Interviewer: The target is an archaeal winged helix-turn-helix transcriptional regulator: MSIDGVIRYSDCLINIVMVADAGCENMVTDKVKRELEMLKRHLIILKHVMENEPIGILKLAEETGIPSHKVRYSLRVLEQEGLIAASAPGAVTTERTEAFLRDLDIAIDGLQETVRGLKEIKLER

The starting nanobody, numbered sequentially along its chain, is: QVQLVESGGGLVQAEGSLRLSCLVSGDIPDLKTGGWYRQAPGKQREFVARINKNGRTKYADSVRGRFTISKDNSKKTLYLQMGSLQPEDTAVYYCRLFNSPPYWGQGTQVTVSS

A model of the two together, with the target as the first chain:
Amino acid sequence: MSIDGVIRYSDCLINIVMVADAGCENMVTDKVKRELEMLKRHLIILKHVMENEPIGILKLAEETGIPSHKVRYSLRVLEQEGLIAASAPGAVTTERTEAFLRDLDIAIDGLQETVRGLKEIKLER
Amino acid sequence: QVQLVESGGGLVQAEGSLRLSCLVSGDIPDLKTGGWYRQAPGKQREFVARINKNGRTKYADSVRGRFTISKDNSKKTLYLQMGSLQPEDTAVYYCRLFNSPPYWGQGTQVTVSS
């Protein structure tokens, strides 16, 4: 679990203590939403690396509009997954990148189906 | 409007070579990242090779060492030099530009006989 994961959980714990009924339900779905937003950011950055490799953090931040500290974090995540590698002139993709992209549409379709299934669970309205 | 037209496909014997070309026409100032994909009958389209705007290349494992992607920005043309061809390379080959939305060619047939 990353340091960012601990920070996100600390905000949730504070809300749980203060506003249990309403805050707990919002915090459950907010965690999933934040993970999806992070995935989107990782994929945007991966796309720019593919198109412009080798490329450094400052150029990525300029081209994506994403703050450089978030770009650095995403590059670290992508490197840990083997989707990019560090090099002297900047980040580059690896052979694992194309395998990941081949399977990505299927994985995203699965996520969409799961989210659709959540909406079909009939809770009291 | 941007159009991509592949050429250079055909029938070739195993261990033979072909060179595919993809002419890019329309209102595009420079070739950006481009690539080649292929689709055999009954299979999903698969990645073959990519070349980015800096000239860096990537290849599918199945073609590494046998195929070479290149581009000529002045002619607005992508190339795929295919060597040591095997019957498993038989497919329709598509060129692609990595714009948003992407541009695709209509494809050129490559058939490798045993």

Designer: Every structure and binding effect discussed here is inferred by computation rather than observed.

Interviewer: What does F98Y do in the binder's CDR3?

Designer: Phe98 only grazes the target's Met50 and Glu51. Adding a hydroxyl is predicted to be tolerated, with no real gain, so the starting design remains the current lead. The variant has no reliable pose, leaving the tyrosine's contacts unknown.

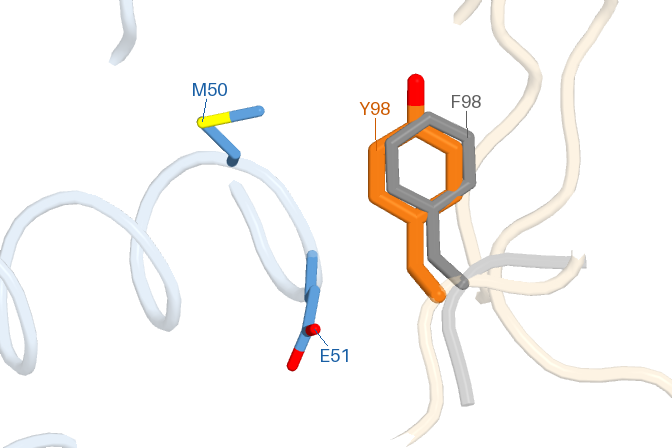
F98Y beside target Met50 and Glu51, with the old side chain gray, the new one orange and target residues blue. Only one of the repeated predictions is pictured each time, with dashes for its possible hydrogen bonds; the description keeps to bonds found in a majority of the models.

Interviewer: And R56Y, in CDR2?

Designer: Arg56 lies against the target's Glu53 and Val92. Computed binding goes up, making this the current lead. Tyr56 keeps both contacts and adds target Pro54, probably because a flat ring suits the nonpolar proline and valine. Elsewhere, binder Phe98 settles onto target Met50, while binder Thr33 eases off target Glu51.

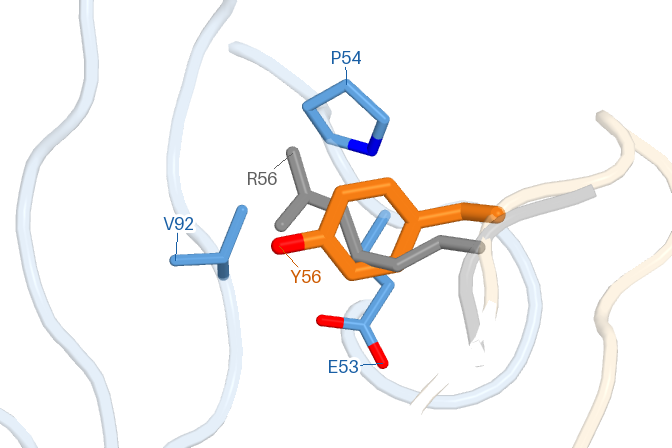
R56Y with target Glu53, Pro54 and Val92.

Interviewer: The next step pairs Y59G with F98M.

Designer: Tyr59 in CDR2 brushes target Glu95, and Phe98 rests on target Met50. The pair is predicted to be harmless but brings no gain, and is not kept. Met98 still meets Met50, Gly59 makes no lasting contact, and binder Arg64 loses its salt bridge to Glu95. Neither that bridge nor the two rings seem essential.

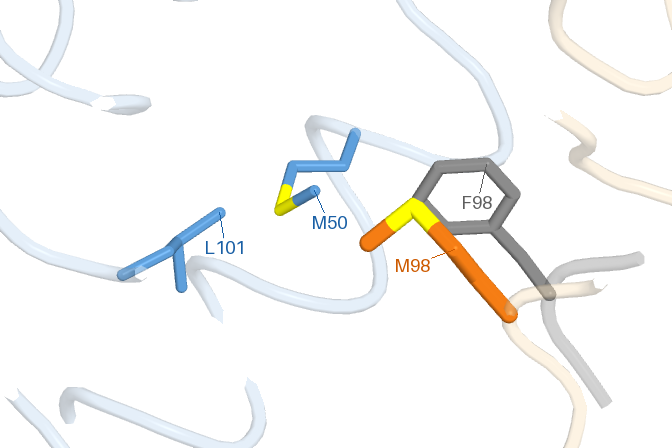
F98M with target Met50 and Leu101.

Interviewer: What about R50K with F98N?

Designer: Arg50 in CDR2 forms salt bridges with target Glu53 and Glu98, hydrogen bonds to target Thr93 and, like Phe98, leans on target Met50. Computed binding goes down sharply, and no dependable pose emerges. Lysine keeps the charge but lacks arginine's broad hydrogen-bonding head, while asparagine is a polar partner for methionine. Either could be responsible.

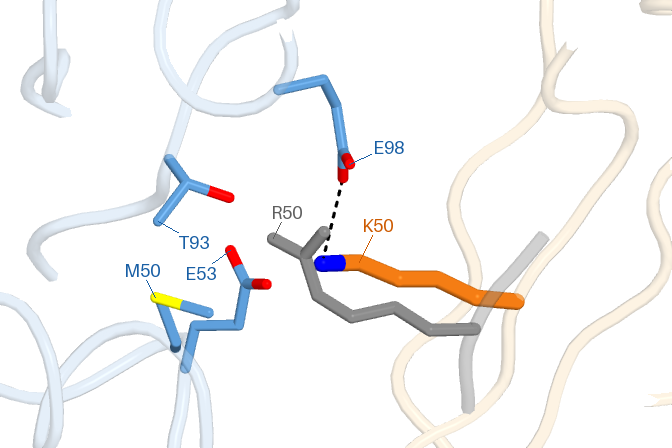
R50K with target Met50, Glu53, Thr93 and Glu98.

Interviewer: How does N52Q fare?

Designer: The binder's Asn52, in CDR2, sits against target Glu51 and hydrogen bonds to the backbone of target Glu53. The change is predicted to be severely damaging, and the binder cannot be placed with confidence. Glutamine carries the same amide one carbon farther out, so exact reach probably matters.

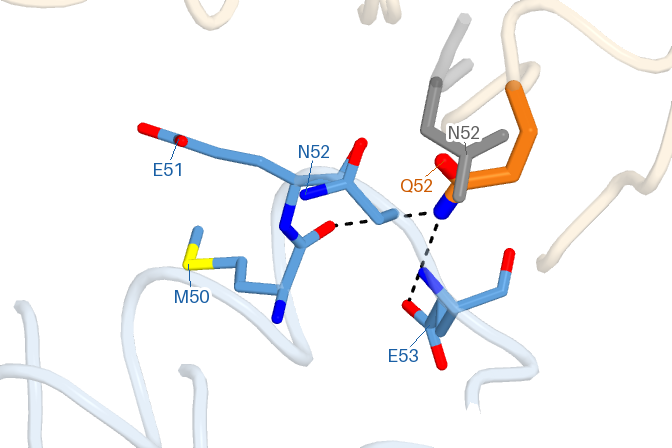
N52Q with target Met50, Glu51, Asn52 and Glu53.

Interviewer: Suppose we try Y56M.

Designer: Tyr56 covers the target's Glu53, Pro54 and Val92. Computed binding stays about level, and the tyrosine stays. Met56 retains only Glu53, but binder Thr33 regains target Glu51, and binder Lys53 and Asn54 add hydrogen bonds to the target's backbone. Those gains may offset the lost ring.

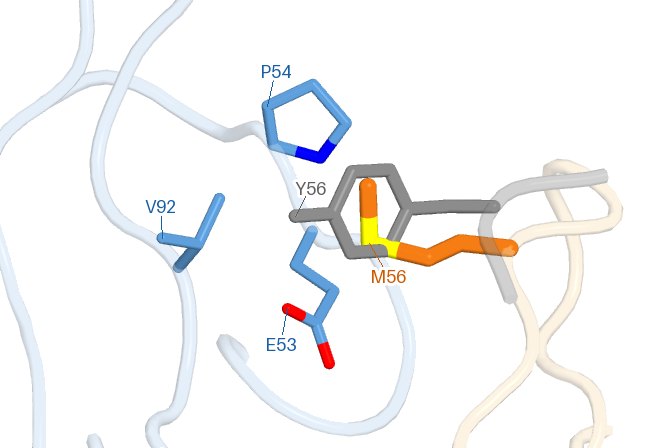
Y56M with target Glu53, Pro54 and Val92.

Interviewer: What happens with R50N?

Designer: It removes the arginine that links target Met50, Glu53, Thr93 and Glu98. This is predicted to be very harmful, with no trustworthy pose. Asparagine is short and neutral, so it presumably cannot span the two glutamates or balance their charge.

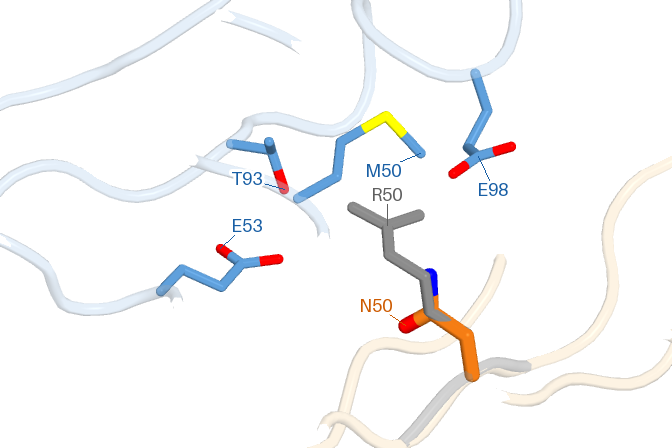
R50N laid onto the earlier design's pose, with target Met50, Glu53, Thr93 and Glu98.

Interviewer: And N52S together with Y56R?

Designer: Binder Asn52 holds the target's Glu51 and Glu53 backbone, while Tyr56 covers target Glu53, Pro54 and Val92. Computed binding goes down steeply, and the pose becomes uncertain. Arg56 merely restores the starting residue, which supported a defined interface, so suspicion falls on serine, perhaps too short to replace the amide.

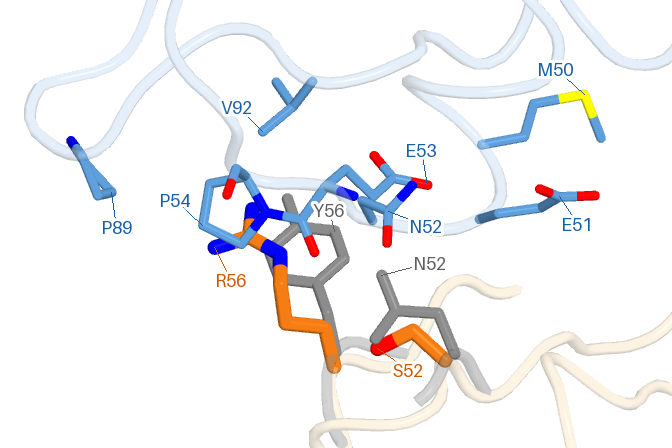
Y56R and N52S laid onto the earlier design's pose, with target Met50 through Pro54, Pro89 and Val92.

Interviewer: Take N52E with F98G.

Designer: These replace the asparagine at the target's Glu53 backbone and the ring on target Met50. Together they are predicted to be highly damaging, leaving no credible pose. Glutamate would bring negative charge near target Glu51 and Glu53, and glycine removes a nonpolar contact, but their effects cannot be separated.

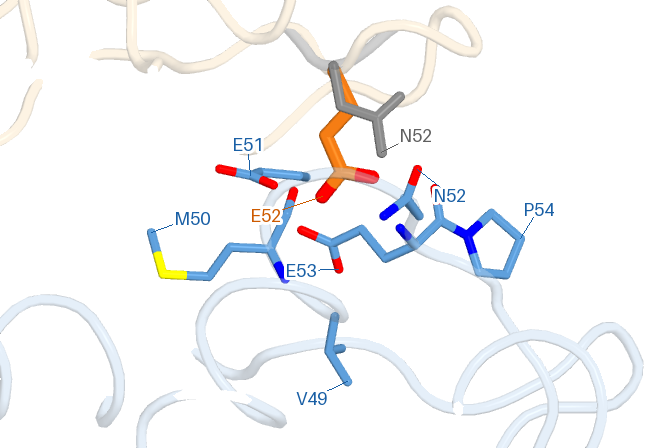
N52E laid onto the earlier design's pose, with target Val49 through Pro54.

Interviewer: What does Y59H do?

Designer: Tyr59 has just a glancing contact with target Glu95. Histidine is predicted to be tolerated, without displacing the current lead. It finds no steady partner, although binder Asp61 now touches Glu95. Position 59 appears peripheral.

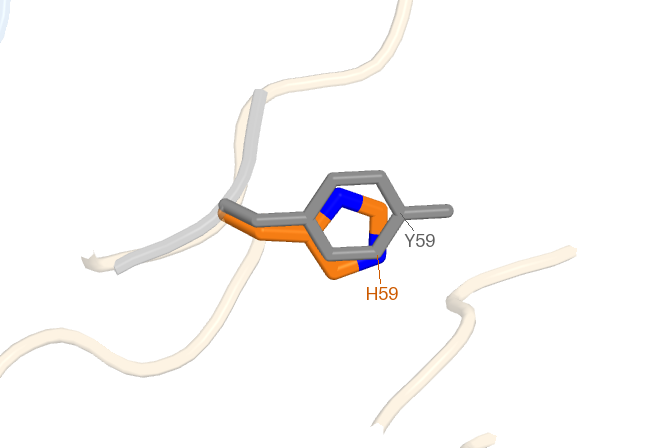
Y59H, with no target residue close enough to be drawn.

Interviewer: Now consider R50N plus N52E.

Designer: Binder Arg50 pairs with target Glu53 and Glu98, and binder Asn52 bonds to the Glu53 backbone. Computed binding goes down heavily, with no convincing pose. R50N alone already has that effect, so this says little about Glu52, though making the binder more negative probably suits this acidic patch poorly.

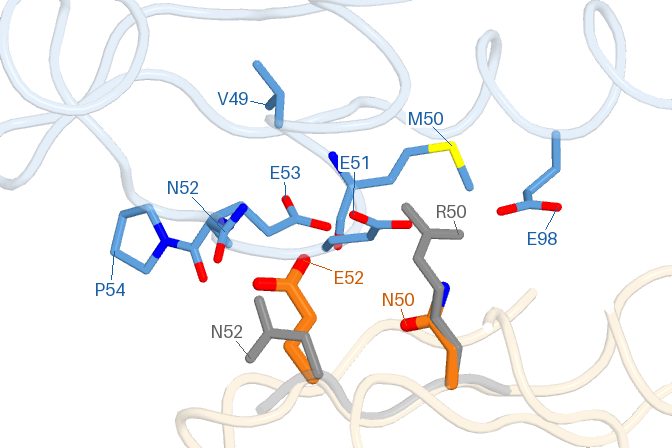
N52E and R50N laid onto the earlier design's pose, with target Val49 through Pro54 and Glu98.

Interviewer: What about T33V, in CDR1?

Designer: Thr33 skims the target's Met50 and Glu51. The change is predicted to be advantageous and joins Tyr56 in the current lead. Val33 rests against Glu51, and binder Asn52 gains a hydrogen bond to the Met50 backbone. Swapping a hydroxyl for a methyl keeps the shape while likely fitting the glutamate's carbon stem better.

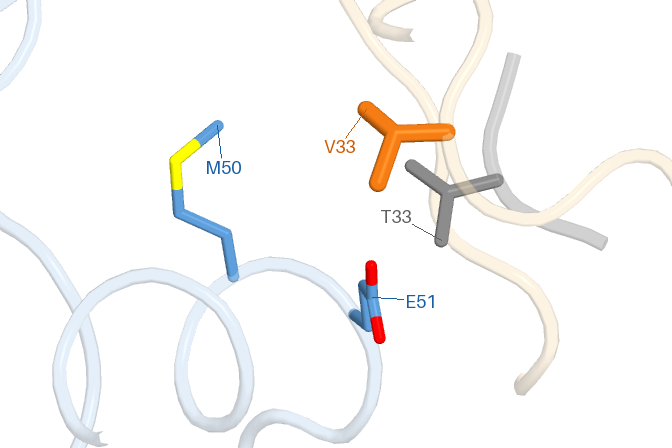
T33V with target Met50 and Glu51.

Interviewer: And V33Y at the same position?

Designer: Val33 sits on target Glu51. With tyrosine, computed binding goes down, so valine stays. Tyr33 reaches both Glu51 and target Met50, but binder Phe98 loses its hold on Met50. The larger ring seems to crowd out its neighbor.

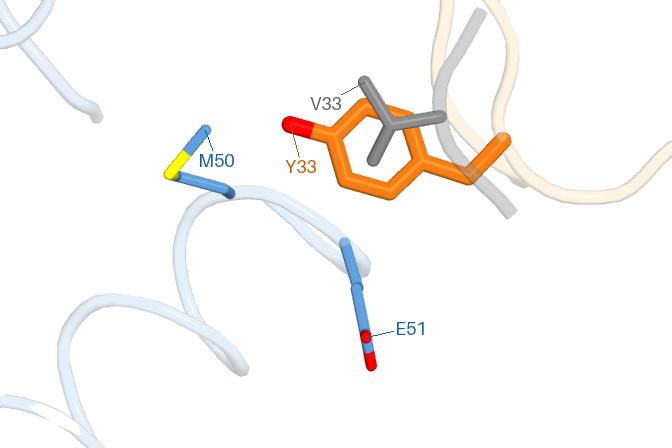
V33Y with target Met50 and Glu51.

Interviewer: How about F98L?

Designer: Phe98 lies against target Met50. Leucine is predicted to be harmless, though no improvement, and is not adopted. It hardly reaches Met50, suggesting that this contact alone contributes modestly.

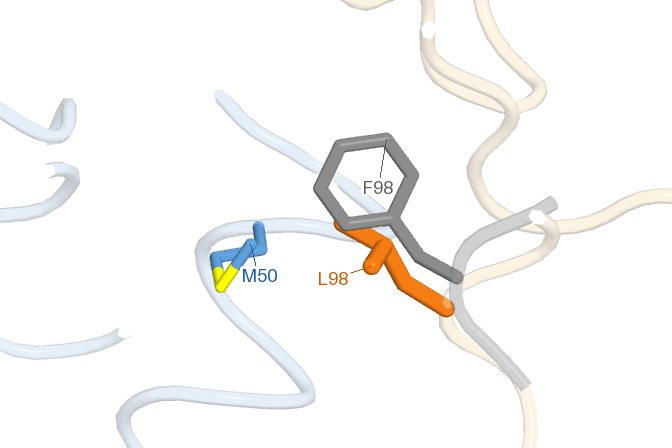
F98L with target Met50.

Interviewer: The next step combines R50H and F98I.

Designer: Arg50 engages target Met50, Glu53, Thr93 and Glu98, and Phe98 shares Met50. The combination is predicted to be strongly harmful. Ile98 keeps Met50, but His50 only touches and hydrogen bonds to Glu98, and binder Tyr56 loses target Val92. The missing salt bridges are the likelier cause, although neither change is isolated.

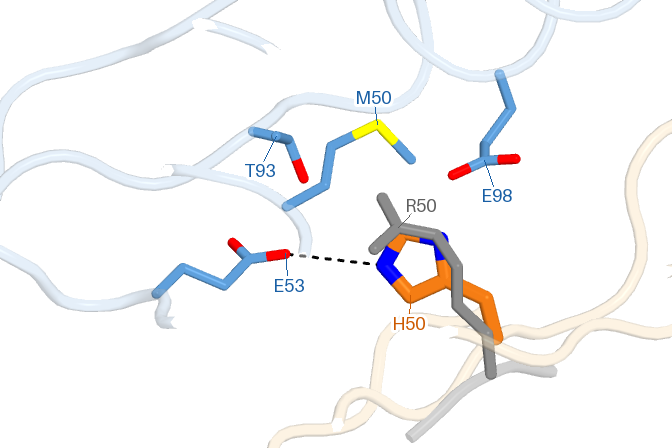
R50H with target Met50, Glu53, Thr93 and Glu98.

Interviewer: What comes of K58L with F98Y?

Designer: Lys58 in CDR2 hydrogen bonds to the backbone of target Thr93, and Phe98 contacts target Met50. The pair is predicted to be helpful, and both enter the current lead. Leu58 nestles against target Thr94. Tyr98 touches target Met50, Glu98 and Leu101 and hydrogen bonds to Glu98, while binder Val33 also reaches Met50. Both fits look sensible, but F98Y alone was neutral in the starting design, and neither change can take sole credit.

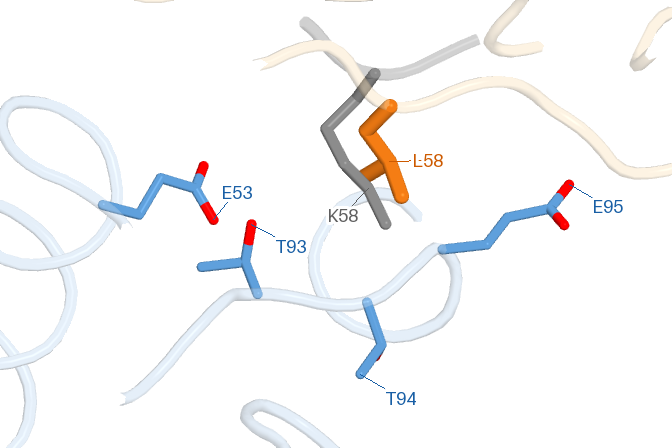
K58L with target Glu53, Thr93, Thr94 and Glu95.

Interviewer: And Y56L?

Designer: Tyr56 still spans target Glu53, Pro54 and Val92. Computed binding goes down a long way, so the change is dropped. Leu56 keeps only Glu53, and losing the ring's coverage may matter. Yet methionine lost the same contacts at little cost in an earlier design, so they do not fully explain this.

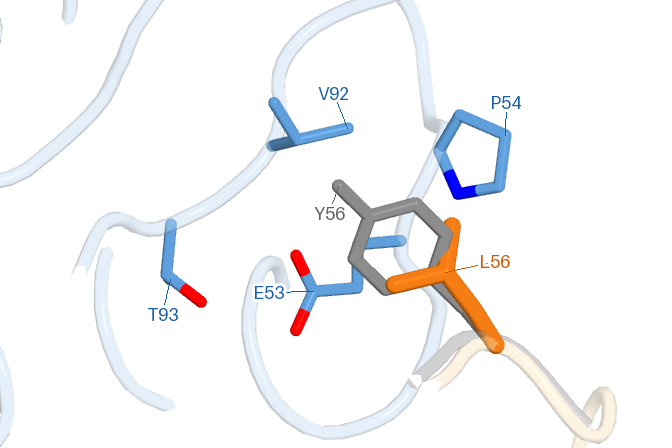
Y56L with target Glu53, Pro54, Val92 and Thr93.

Interviewer: What does L58T do?

Designer: Leu58 leans on target Thr94. Threonine is predicted to be damaging, and leucine stays. Thr58 only brushes target Glu53, Thr93 and Thr94, while binder Arg50 trades its Glu53 salt bridge for a hydrogen bond to the Thr94 backbone. The longer side chain may both fill space and help position the arginine.

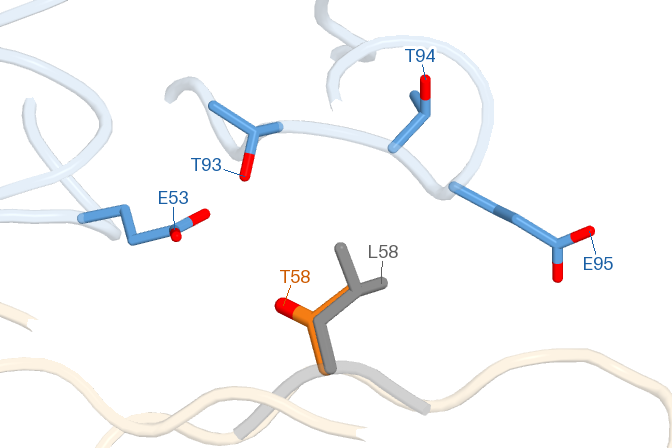
L58T with target Glu53, Thr93, Thr94 and Glu95.

Interviewer: And R50M?

Designer: Arg50 bridges target Glu53 and Glu98, bonds to target Thr93 and rests on target Met50. Methionine is predicted to be very harmful, gives no reliable pose and is not kept. It offers length without charge or hydrogen-bond donors, so nonpolar contact alone appears insufficient.

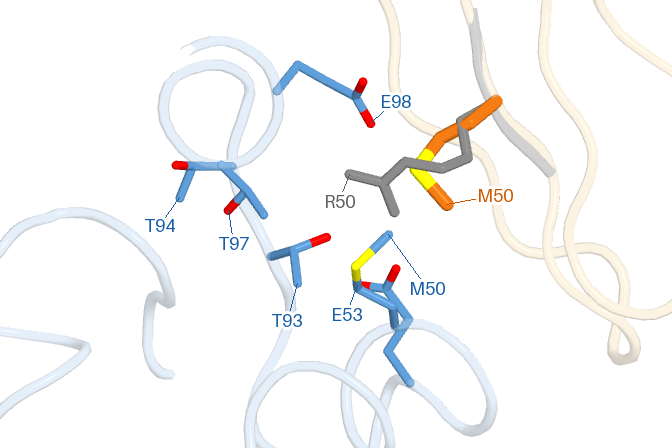
R50M laid onto the earlier design's pose, with target Met50, Glu53, Thr93, Thr94, Thr97 and Glu98.

Interviewer: Which design comes out best overall?

Designer: The one carrying T33V, R56Y, K58L and F98Y: QVQLVESGGGLVQAEGSLRLSCLVSGDIPDLKVGGWYRQAPGKQREFVARINKNGYTLYADSVRGRFTISKDNSKKTLYLQMGSLQPEDTAVYYCRLYNSPPYWGQGTQVTVSS

Its predicted binding is far better than the start's, with moderate confidence in the modelled interface.

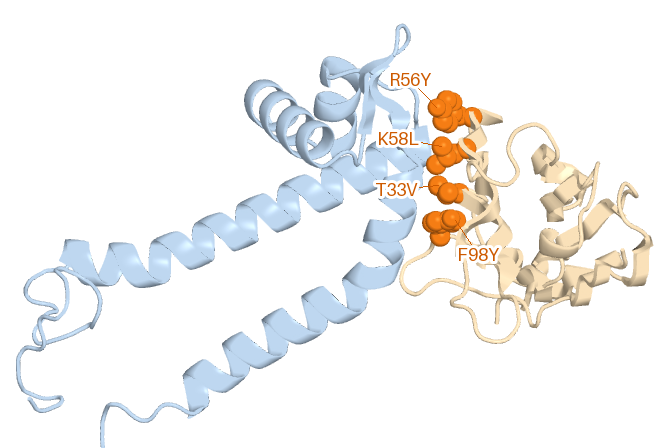
The whole final complex, target pale blue and binder pale orange, with side chains that differ from the start as orange spheres.

Interviewer: So what does this target want from a binder?

Designer: The predictions favor a precise polar core with nonpolar contacts around it. Binder Arg50 sits between target Glu53 and Glu98, and binder Asn52 bonds to the backbone of target Met50, Glu51 and Glu53. Every variant replacing either has much weaker computed binding.

Around them, the predictions favor a compact valine at binder position 33 against target Met50 and Glu51, and tyrosine at 56 over target Pro54 and Val92. They also favor leucine at 58 on target Thr94, together with tyrosine at 98 reaching target Met50, Glu98 and Leu101. Position 59 matters little, and 98 accepts other sizable nonpolar residues. They argue against a bulky ring at 33, leucine at 56, threonine at 58, and even a one-carbon extension of the binder's Asn52.